Client: The target is a DUF302 domain-containing protein from Pasteurellaceae: METVEKIKHAVTEKGMKVFTVIDHQAAAKEAGLEMPFSSVVVFGTPKAGTPMMLKSPTLAIDLPIKVLVWEDTKGEVFVTLNDTDTIGKKHGLTEEVYGKLKGAEKLVPTVVTQK

The starting nanobody is: QVQLVESGGGSVQAGGSLRLSCAASGNTGSIKNAGWFRQAPGKEREGVAALIISYGLTYYADSVKGRFTVSLDNAKNTVYLQMNSLKPEDTALYYCAAGNNITIRLRTGFLGFDYWGQGTQVTVSA

Modelled complex:
Amino acid sequence: METVEKIKHAVTEKGMKVFTVIDHQAAAKEAGLEMPFSSVVVFGTPKAGTPMMLKSPTLAIDLPIKVLVWEDTKGEVFVTLNDTDTIGKKHGLTEEVYGKLKGAEKLVPTVVTQK
Amino acid sequence: QVQLVESGGGSVQAGGSLRLSCAASGNTGSIKNAGWFRQAPGKEREGVAALIISYGLTYYADSVKGRFTVSLDNAKNTVYLQMNSLKPEDTALYYCAAGNNITIRLRTGFLGFDYWGQGTQVTVSA
Repeated sequence: METVEKIKHAVTEKGMKVFTVIDHQAAAKEAGLEMPFSSVVVFGTPKAGTPMMLKSPTLAIDLPIKVLVWEDTKGEVFVTLNDTDTIGKKHGLTEEVYGKLKGAEKLVPTVVTQK
Repeated sequence: QVQLVESGGGSVQAGGSLRLSCAASGNTGSIKNAGWFRQAPGKEREGVAALIISYGLTYYADSVKGRFTVSLDNAKNTVYLQMNSLKPEDTALYYCAAGNNITIRLRTGFLGFDYWGQGTQVTVSA
């Protein structure tokens, strides 16, 4: 949970919007199931995303940017990111176009590895 | 499948330098992360240096900052570890590692990896 709040704070400081946090553990519990902590922080800006989606409407299925914070069965905490090159290629975009997503996504590894 | 082969280990006097190489073969296009770990006798394996390829970010253990440099040669699918100003405390079996996902383990601040090499021994004598 502390890691999720750290990411939310960092992206907000850079002028991005946190659209939602998807809490998979809470959803599992509501369904009567158990799983370790797993939350997805969904963030971005329309200014960066809209031109890309106009070029390739199907990109919208993979936006906004998502970062997973999760815990394994031994209690170790991890942060997992999407690979922007894979997403861009999936939707037929060039690196010139989707490269702006790389800048926004780079913030997260920097923040979570700082002390 | 990805195979990792380390080379460049050996013995050197304190203050010396070594350059480790890690050649990747197989489905190398799937690799997102690469790094170096080491394990001295009786100690836990520890992260030394790592990079996230698409972001160009590098990570170093505090004990090696300023002395070690990780780099990538895309054309050769080879990751290097340049080790300068070596100390006896750097003596360990050094492992190359690579991963298909951009995943960070928070306890250590180092990347998570899916593939591991066999290791190359580095011995630094006083």

Consultant: Every structure and effect on binding described here comes from computation, not experiment.

Client: Numbering each chain sequentially, evaluate the binder swaps G99->A and R105->N, both in CDR3.

Consultant: There is no discernible effect on predicted affinity, so the starting design remains the reference, our best so far. Position 99 has no stable target contact either way. R105 forms a salt bridge with target E76 and lies against target F78. Asparagine keeps both partners, with a hydrogen bond replacing the salt bridge, which suggests the charge is dispensable.

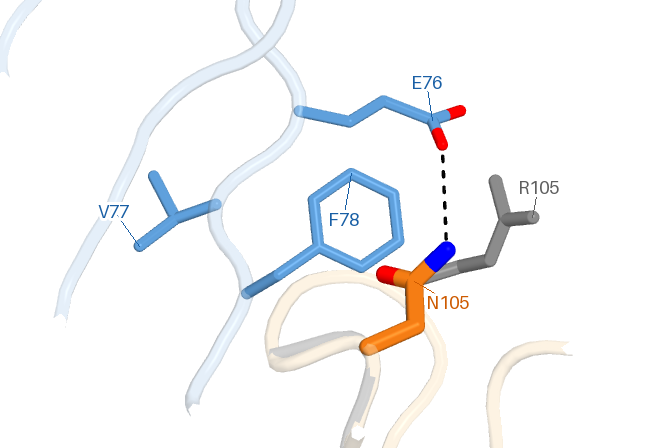
R105->N beside target E76, V77 and F78, with the old side chain gray, the new one orange and target residues blue. Each close-up shows one of several predicted models, with close polar atoms joined by dashes; the discussion ignores those that don't recur across predictions.

Client: Is binding better after G29->A in CDR1 and L111->P in CDR3?

Consultant: Better, yes, by prediction, and this becomes the reference. Neither position holds a contact with the target before or after, though binder Y55 gains a hydrogen bond to the backbone of target N82. Alanine and proline both restrict backbone motion and may steady the loops, but their contributions can't be separated.

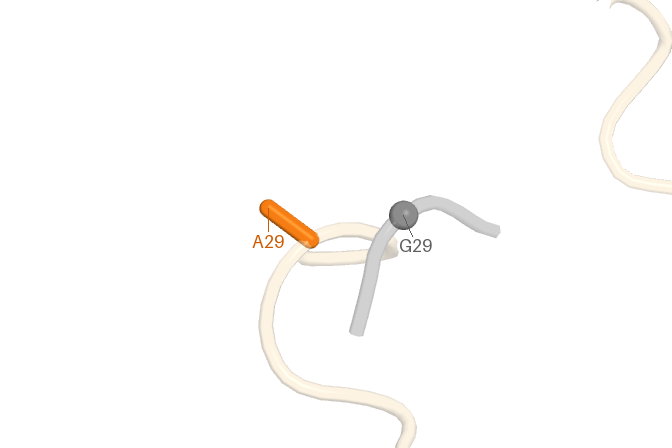
G29->A, with no target residue near enough to draw.

Client: Are Y59->L in CDR2 and I104->V in CDR3 likely to hurt the interaction?

Consultant: Yes, they are predicted to hurt it. L59 rests on target T113, which the tyrosine only grazes. V104 keeps the backbone hydrogen bond to target V79, but its packing shifts from target P109 and T113 to target V112 and T113. Binder L106 also loses target V79. The shorter valine may fill this surface less well, though either swap could be responsible.

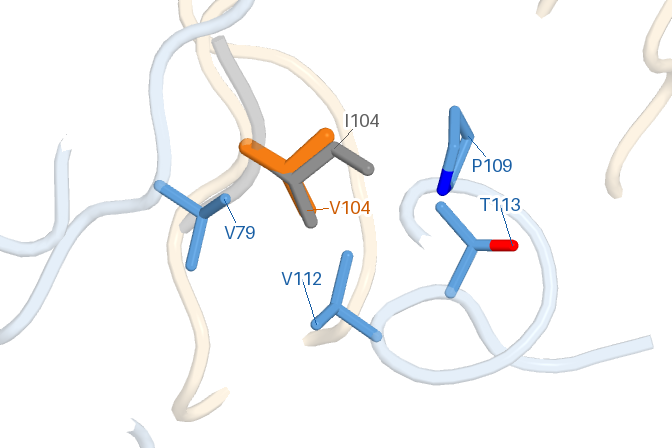
I104->V among target V79, P109, V112 and T113.

Client: Does I102->L in CDR3 raise, lower or preserve binding?

Consultant: It lowers predicted binding. Both isomers make a backbone hydrogen bond with target L81 and sit against target L81 and D83. Elsewhere, binder Y59 gains packing on target T113, but hydrogen bonds vanish between binder K32 and target T86 and between binder Y55 and target K106. Isoleucine's branch next to the backbone may hold this strand-like stretch in a better position.

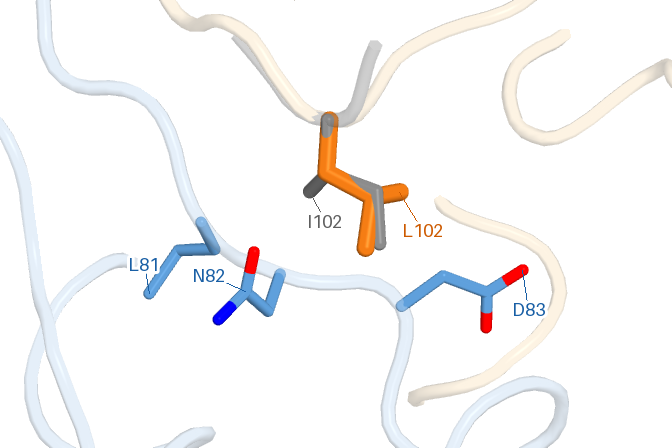
I102->L next to target L81, N82 and D83.

Client: True or false: G109->N in CDR3 strengthens binding.

Consultant: True, predicted binding improves, and the swap joins the reference. Glycine only brushes target T113, whereas asparagine has a side chain to lay against it. That added contact with the target's helix plausibly explains the gain.

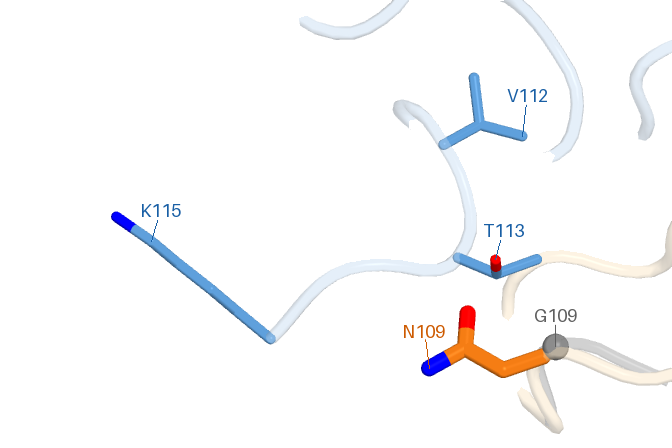
G109->N near target V112, T113 and K115.

Client: What do R105->Q and L106->G in CDR3 do to affinity?

Consultant: Predicted affinity falls sharply. The variant can't be placed reliably on the target, so its contacts are unknown. In the reference, R105 meets target E76 and F78, while L106 nestles among target T3, V77, V79 and V112 and pairs its backbone with target V77. Glycine removes that hydrophobic side chain and loosens the backbone. It is the likelier cause, since position 105 tolerates asparagine, but this step doesn't isolate it.

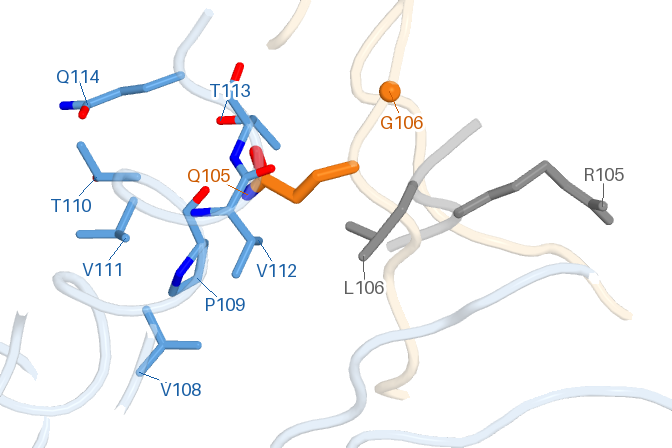
R105->Q and L106->G laid onto the reference pose, with target residues V108 through Q114.

Client: Is binding better with Y55->F in CDR2 plus R105->N?

Consultant: Not better; it is predicted to be about the same, so the reference stands. Without the hydroxyl, position 55 loses hydrogen bonds to target T84, E105 and the N82 backbone. Its ring leaves target K102 but picks up target L81 and P109, and its backbone bonds to target K106, which may compensate. N105 again trades the salt bridge with target E76 for a hydrogen bond.

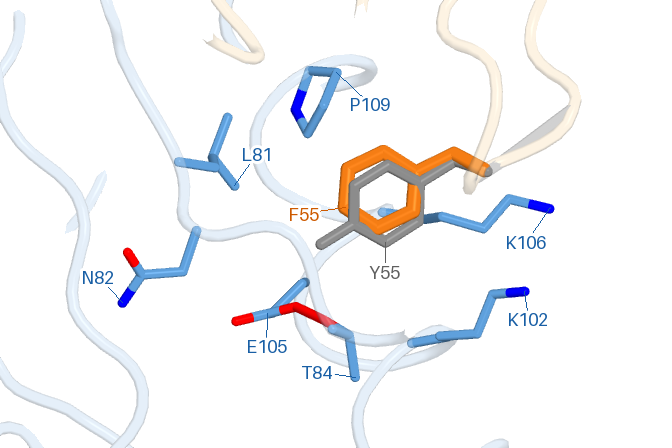
Y55->F amid target L81, N82, T84, E105, K106 and P109.

Client: Should I expect Y55->H with I102->L to hurt?

Consultant: Yes, the predicted loss is large. H55 keeps target K102 and E105 but loses packing on target K106 and the hydrogen bonds to target N82 and T84. L102 retains its contacts, while binder I104 leaves target T113. I102->L is already unfavorable alone, and the smaller, more polar ring at 55 probably adds to the cost.

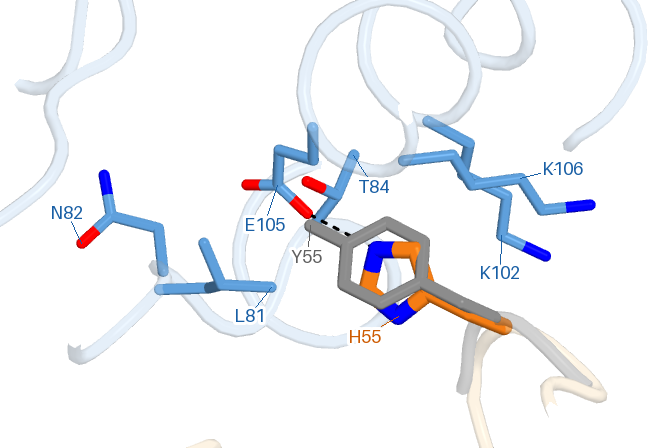
Y55->H with target N82, T84, K102, E105 and K106.

Client: Indicate whether I104->Y with N109->L raises, lowers or preserves binding.

Consultant: It lowers computed binding greatly. Y104 keeps its backbone bond to target V79 and its contact with target P109, but exchanges target T113 for L81. L109 touches target T113 just as asparagine does. Binder S54 and Y55 both lose target K102, and Y55 also loses target T84. The bulky tyrosine may displace CDR2, though the leucine could contribute.

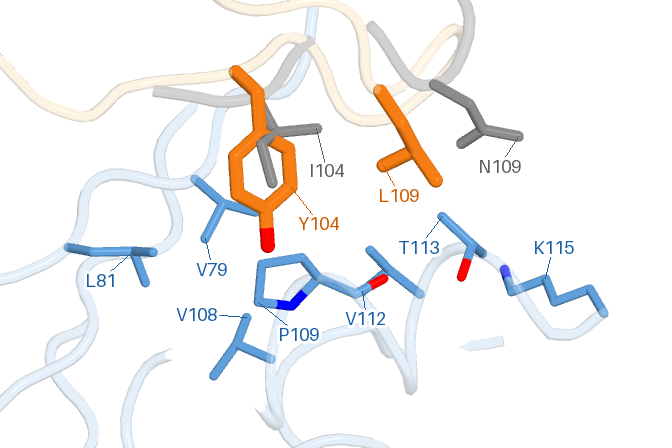
I104->Y and N109->L facing target V79, L81, P109 and T113.

Client: True or false: Y59->R, together with N101->L in CDR3, strengthens binding.

Consultant: False; predicted binding gets much weaker. Y59 only skims target P109 and T113, while arginine lies against that threonine and hydrogen-bonds to it. Position 101 hardly reaches target T80 in either form. These contacts don't explain the loss.

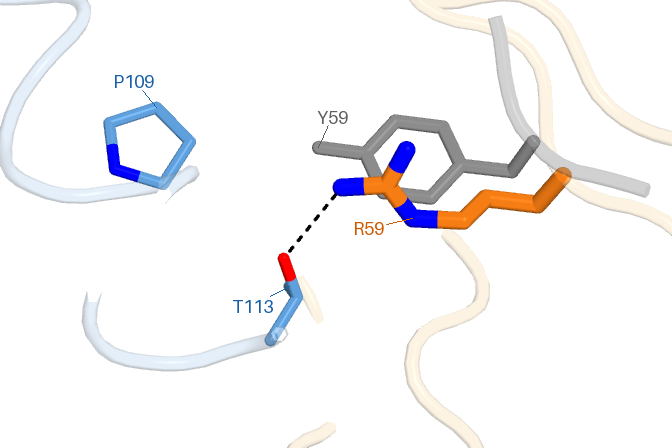
Y59->R beside target P109 and T113.

Client: Evaluate L57->D in CDR2 combined with I104->V.

Consultant: Modelled affinity decreases. L57 lies across target K106 and P109, and aspartate replaces that packing with a salt bridge to the lysine. V104 keeps its backbone bond to target V79 but loses target P109 and T113. The new charge pair apparently can't repay the nonpolar contact lost at the two positions.

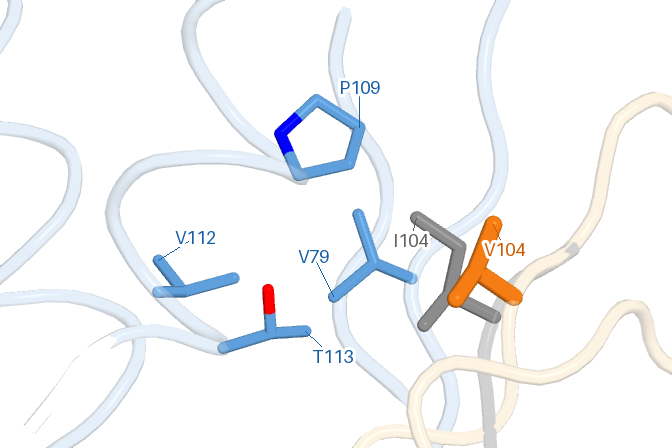
I104->V with target V79, P109, V112 and T113.

Client: Is binding better after T108->R in CDR3, or not?

Consultant: Not better; the prediction is essentially unchanged, and the threonine stays. Neither side chain settles on the target, so the added charge has no evident partner. Binder Y55 loses its hydrogen bond to target T84 at no apparent cost.

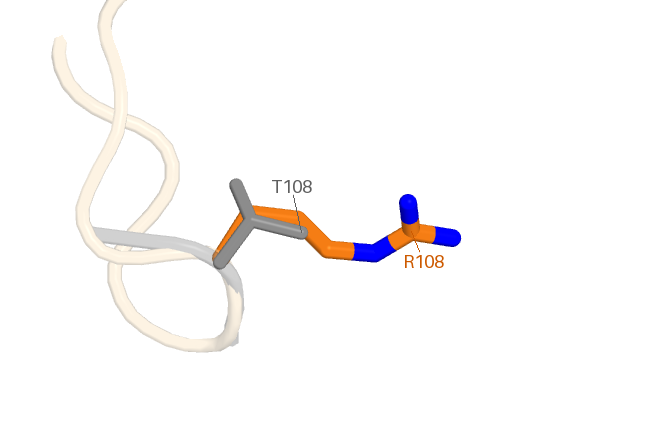
T108->R, with no target residue within drawing distance.

Client: Are G112->V and F113->M in CDR3 likely to hurt?

Consultant: No, they are predicted to help, and both enter the reference. The binder's new V112 reaches target F78, where glycine has no lasting contact. Binder position 113 stays off the target, and binder I104 loses its contact with target T113. Covering the aromatic ring with a nonpolar side chain is a plausible source of the gain, although the methionine may also matter.

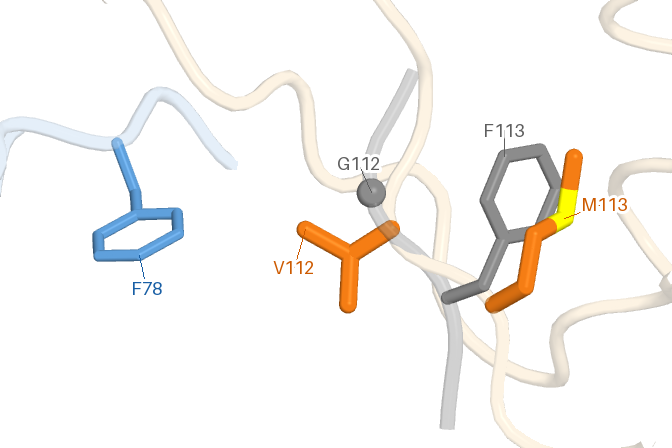
G112->V and F113->M with target F78.

Client: Does L57->F with L106->N raise, lower or preserve binding?

Consultant: It lowers predicted binding by a wide margin. F57 keeps target P109 but loses target K106. N106 still pairs with target V77 and hydrogen-bonds to target T3, yet gives up target V79 and V112. Binder R107 also loses its salt bridge with target E76. A polar amide probably suits this valine-rich patch poorly, though both swaps remove packing.

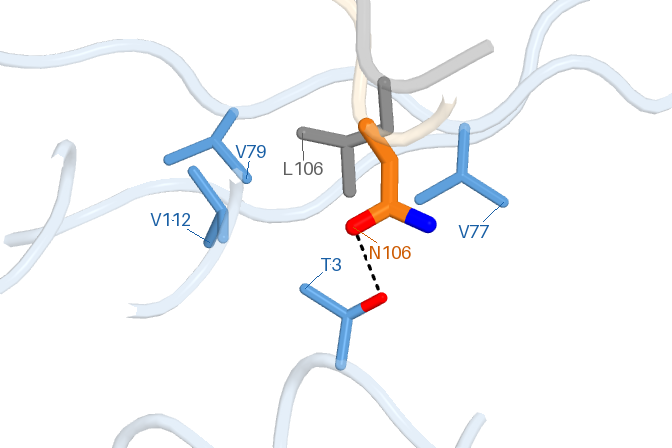
L106->N among target T3, V77, V79 and V112.

Client: True or false: Y55->F with R105->S strengthens binding.

Consultant: False; computed binding is essentially unchanged, and neither swap is kept. F55 again exchanges hydrogen bonds for extra packing, here on target L81, K106 and P109. S105 touches target F78 but lets go of target E76 entirely, further evidence that this salt bridge contributes little.

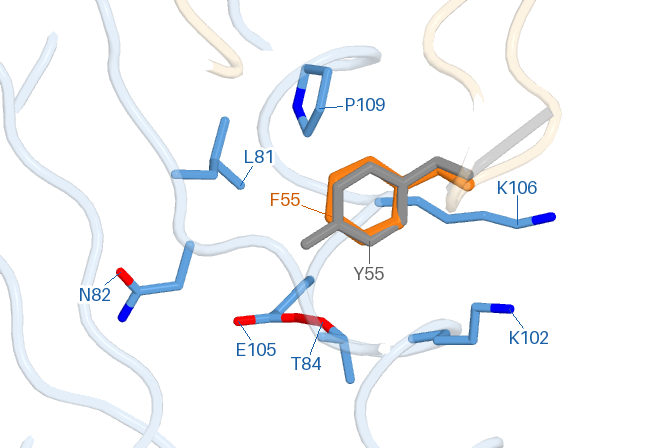
Y55->F surrounded by target L81, N82, T84, E105, K106 and P109.

Client: What is the effect on affinity of N33->V in CDR1 plus R105->N?

Consultant: No discernible effect is predicted, so the reference holds. Position 33 makes no consistent target contact with either side chain. N105 once more keeps target F78 and offers target E76 a hydrogen bond in place of the salt bridge.

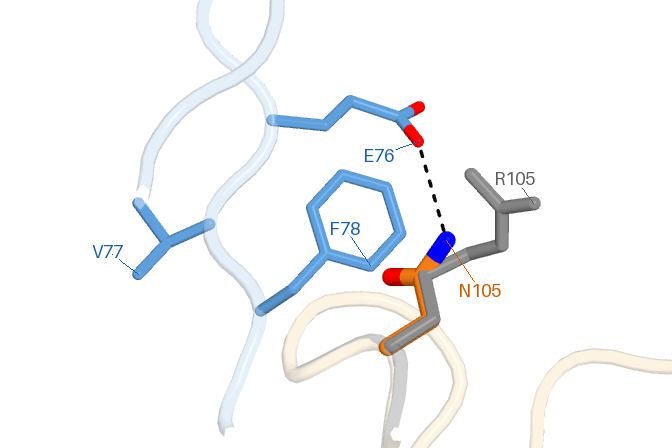
R105->N alongside target E76, V77 and F78.

Client: Is binding better after I104->R?

Consultant: No, it is predicted to be worse. Arginine keeps the backbone bond to target V79 and the contact with target P109, and adds target V112. However, binder L106 loses packing on target V79, as does binder R107 on target E76. A long, charged side chain seems to fit this nonpolar spot poorly and disturb its neighbors.

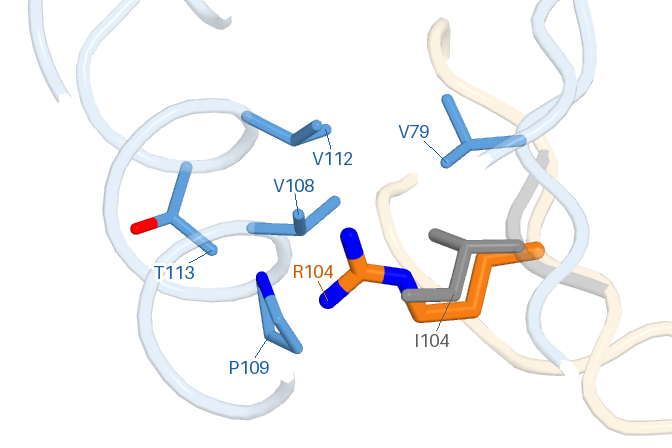
I104->R near target V79, V108, P109, V112 and T113.

Client: Would L57->I with L106->F hurt the interaction?

Consultant: Yes, the pair is expected to weaken it. I57 touches target K106 and P109 as leucine does. F106 retains target T3, V77 and V112 and the backbone bond but loses target V79, while binder R107 loses packing on target E76. The flat ring may fit the patch less well than leucine, though the altered branching at 57 could also count.

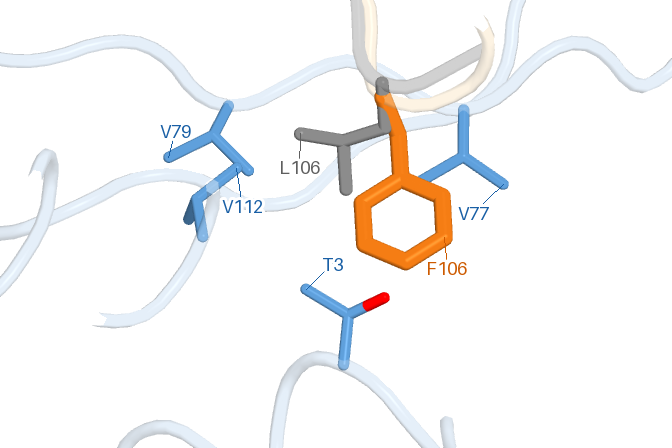
L106->F against target T3, V77, V79 and V112.

Client: Which design comes out best overall?

Consultant: The one carrying G29->A, G109->N, L111->P, G112->V and F113->M. It is predicted to bind far better than the start, and its interface is modelled with confidence. Its sequence is: QVQLVESGGGSVQAGGSLRLSCAASGNTASIKNAGWFRQAPGKEREGVAALIISYGLTYYADSVKGRFTVSLDNAKNTVYLQMNSLKPEDTALYYCAAGNNITIRLRTNFPVMDYWGQGTQVTVSA

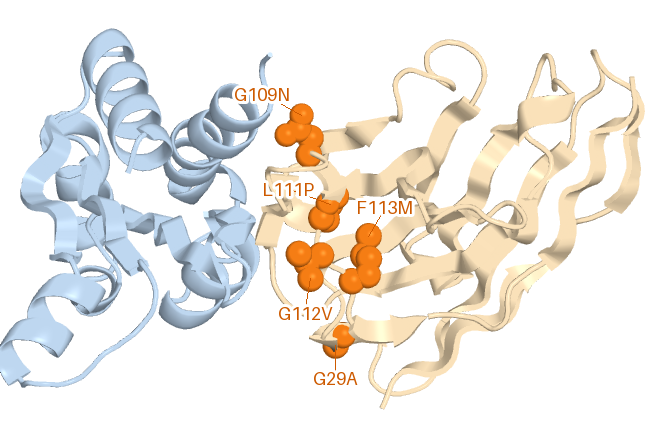
The whole final complex, with the target pale blue, the binder pale orange and side chains that differ from the start as orange spheres.

Client: What does this target want from a binder?

Consultant: The predictions favor a CDR3 that runs along the target's strand, with binder I102, I104 and L106 making backbone hydrogen bonds to target L81, V79 and V77. Their aliphatic shapes appear to matter: isoleucine at 102 and 104, leucine at 106. Every step that changes one of them fares worse, although only I102->L and I104->R are seen alone.

Around that core, the predictions favor leucine at binder 57 against target K106 and P109, and tyrosine or phenylalanine at 55. Binder K32 and R107 supply salt bridges to target D83 and E76, though no swap tests them. Gains come at the edges, with asparagine at 109 reaching target T113 and, as part of paired swaps, valine at 112 reaching target F78 and possibly stiffer loops. Binder position 105 accepts asparagine or serine, and the swaps at 33, 99 and 108 appear neutral.

They argue against glycine, polar or bulky replacements in the aliphatic core and, less certainly, against histidine at 55, aspartate at 57 and the pairing of R59 with L101. Above all, they favor keeping nonpolar packing over trading it for a new hydrogen bond or salt bridge.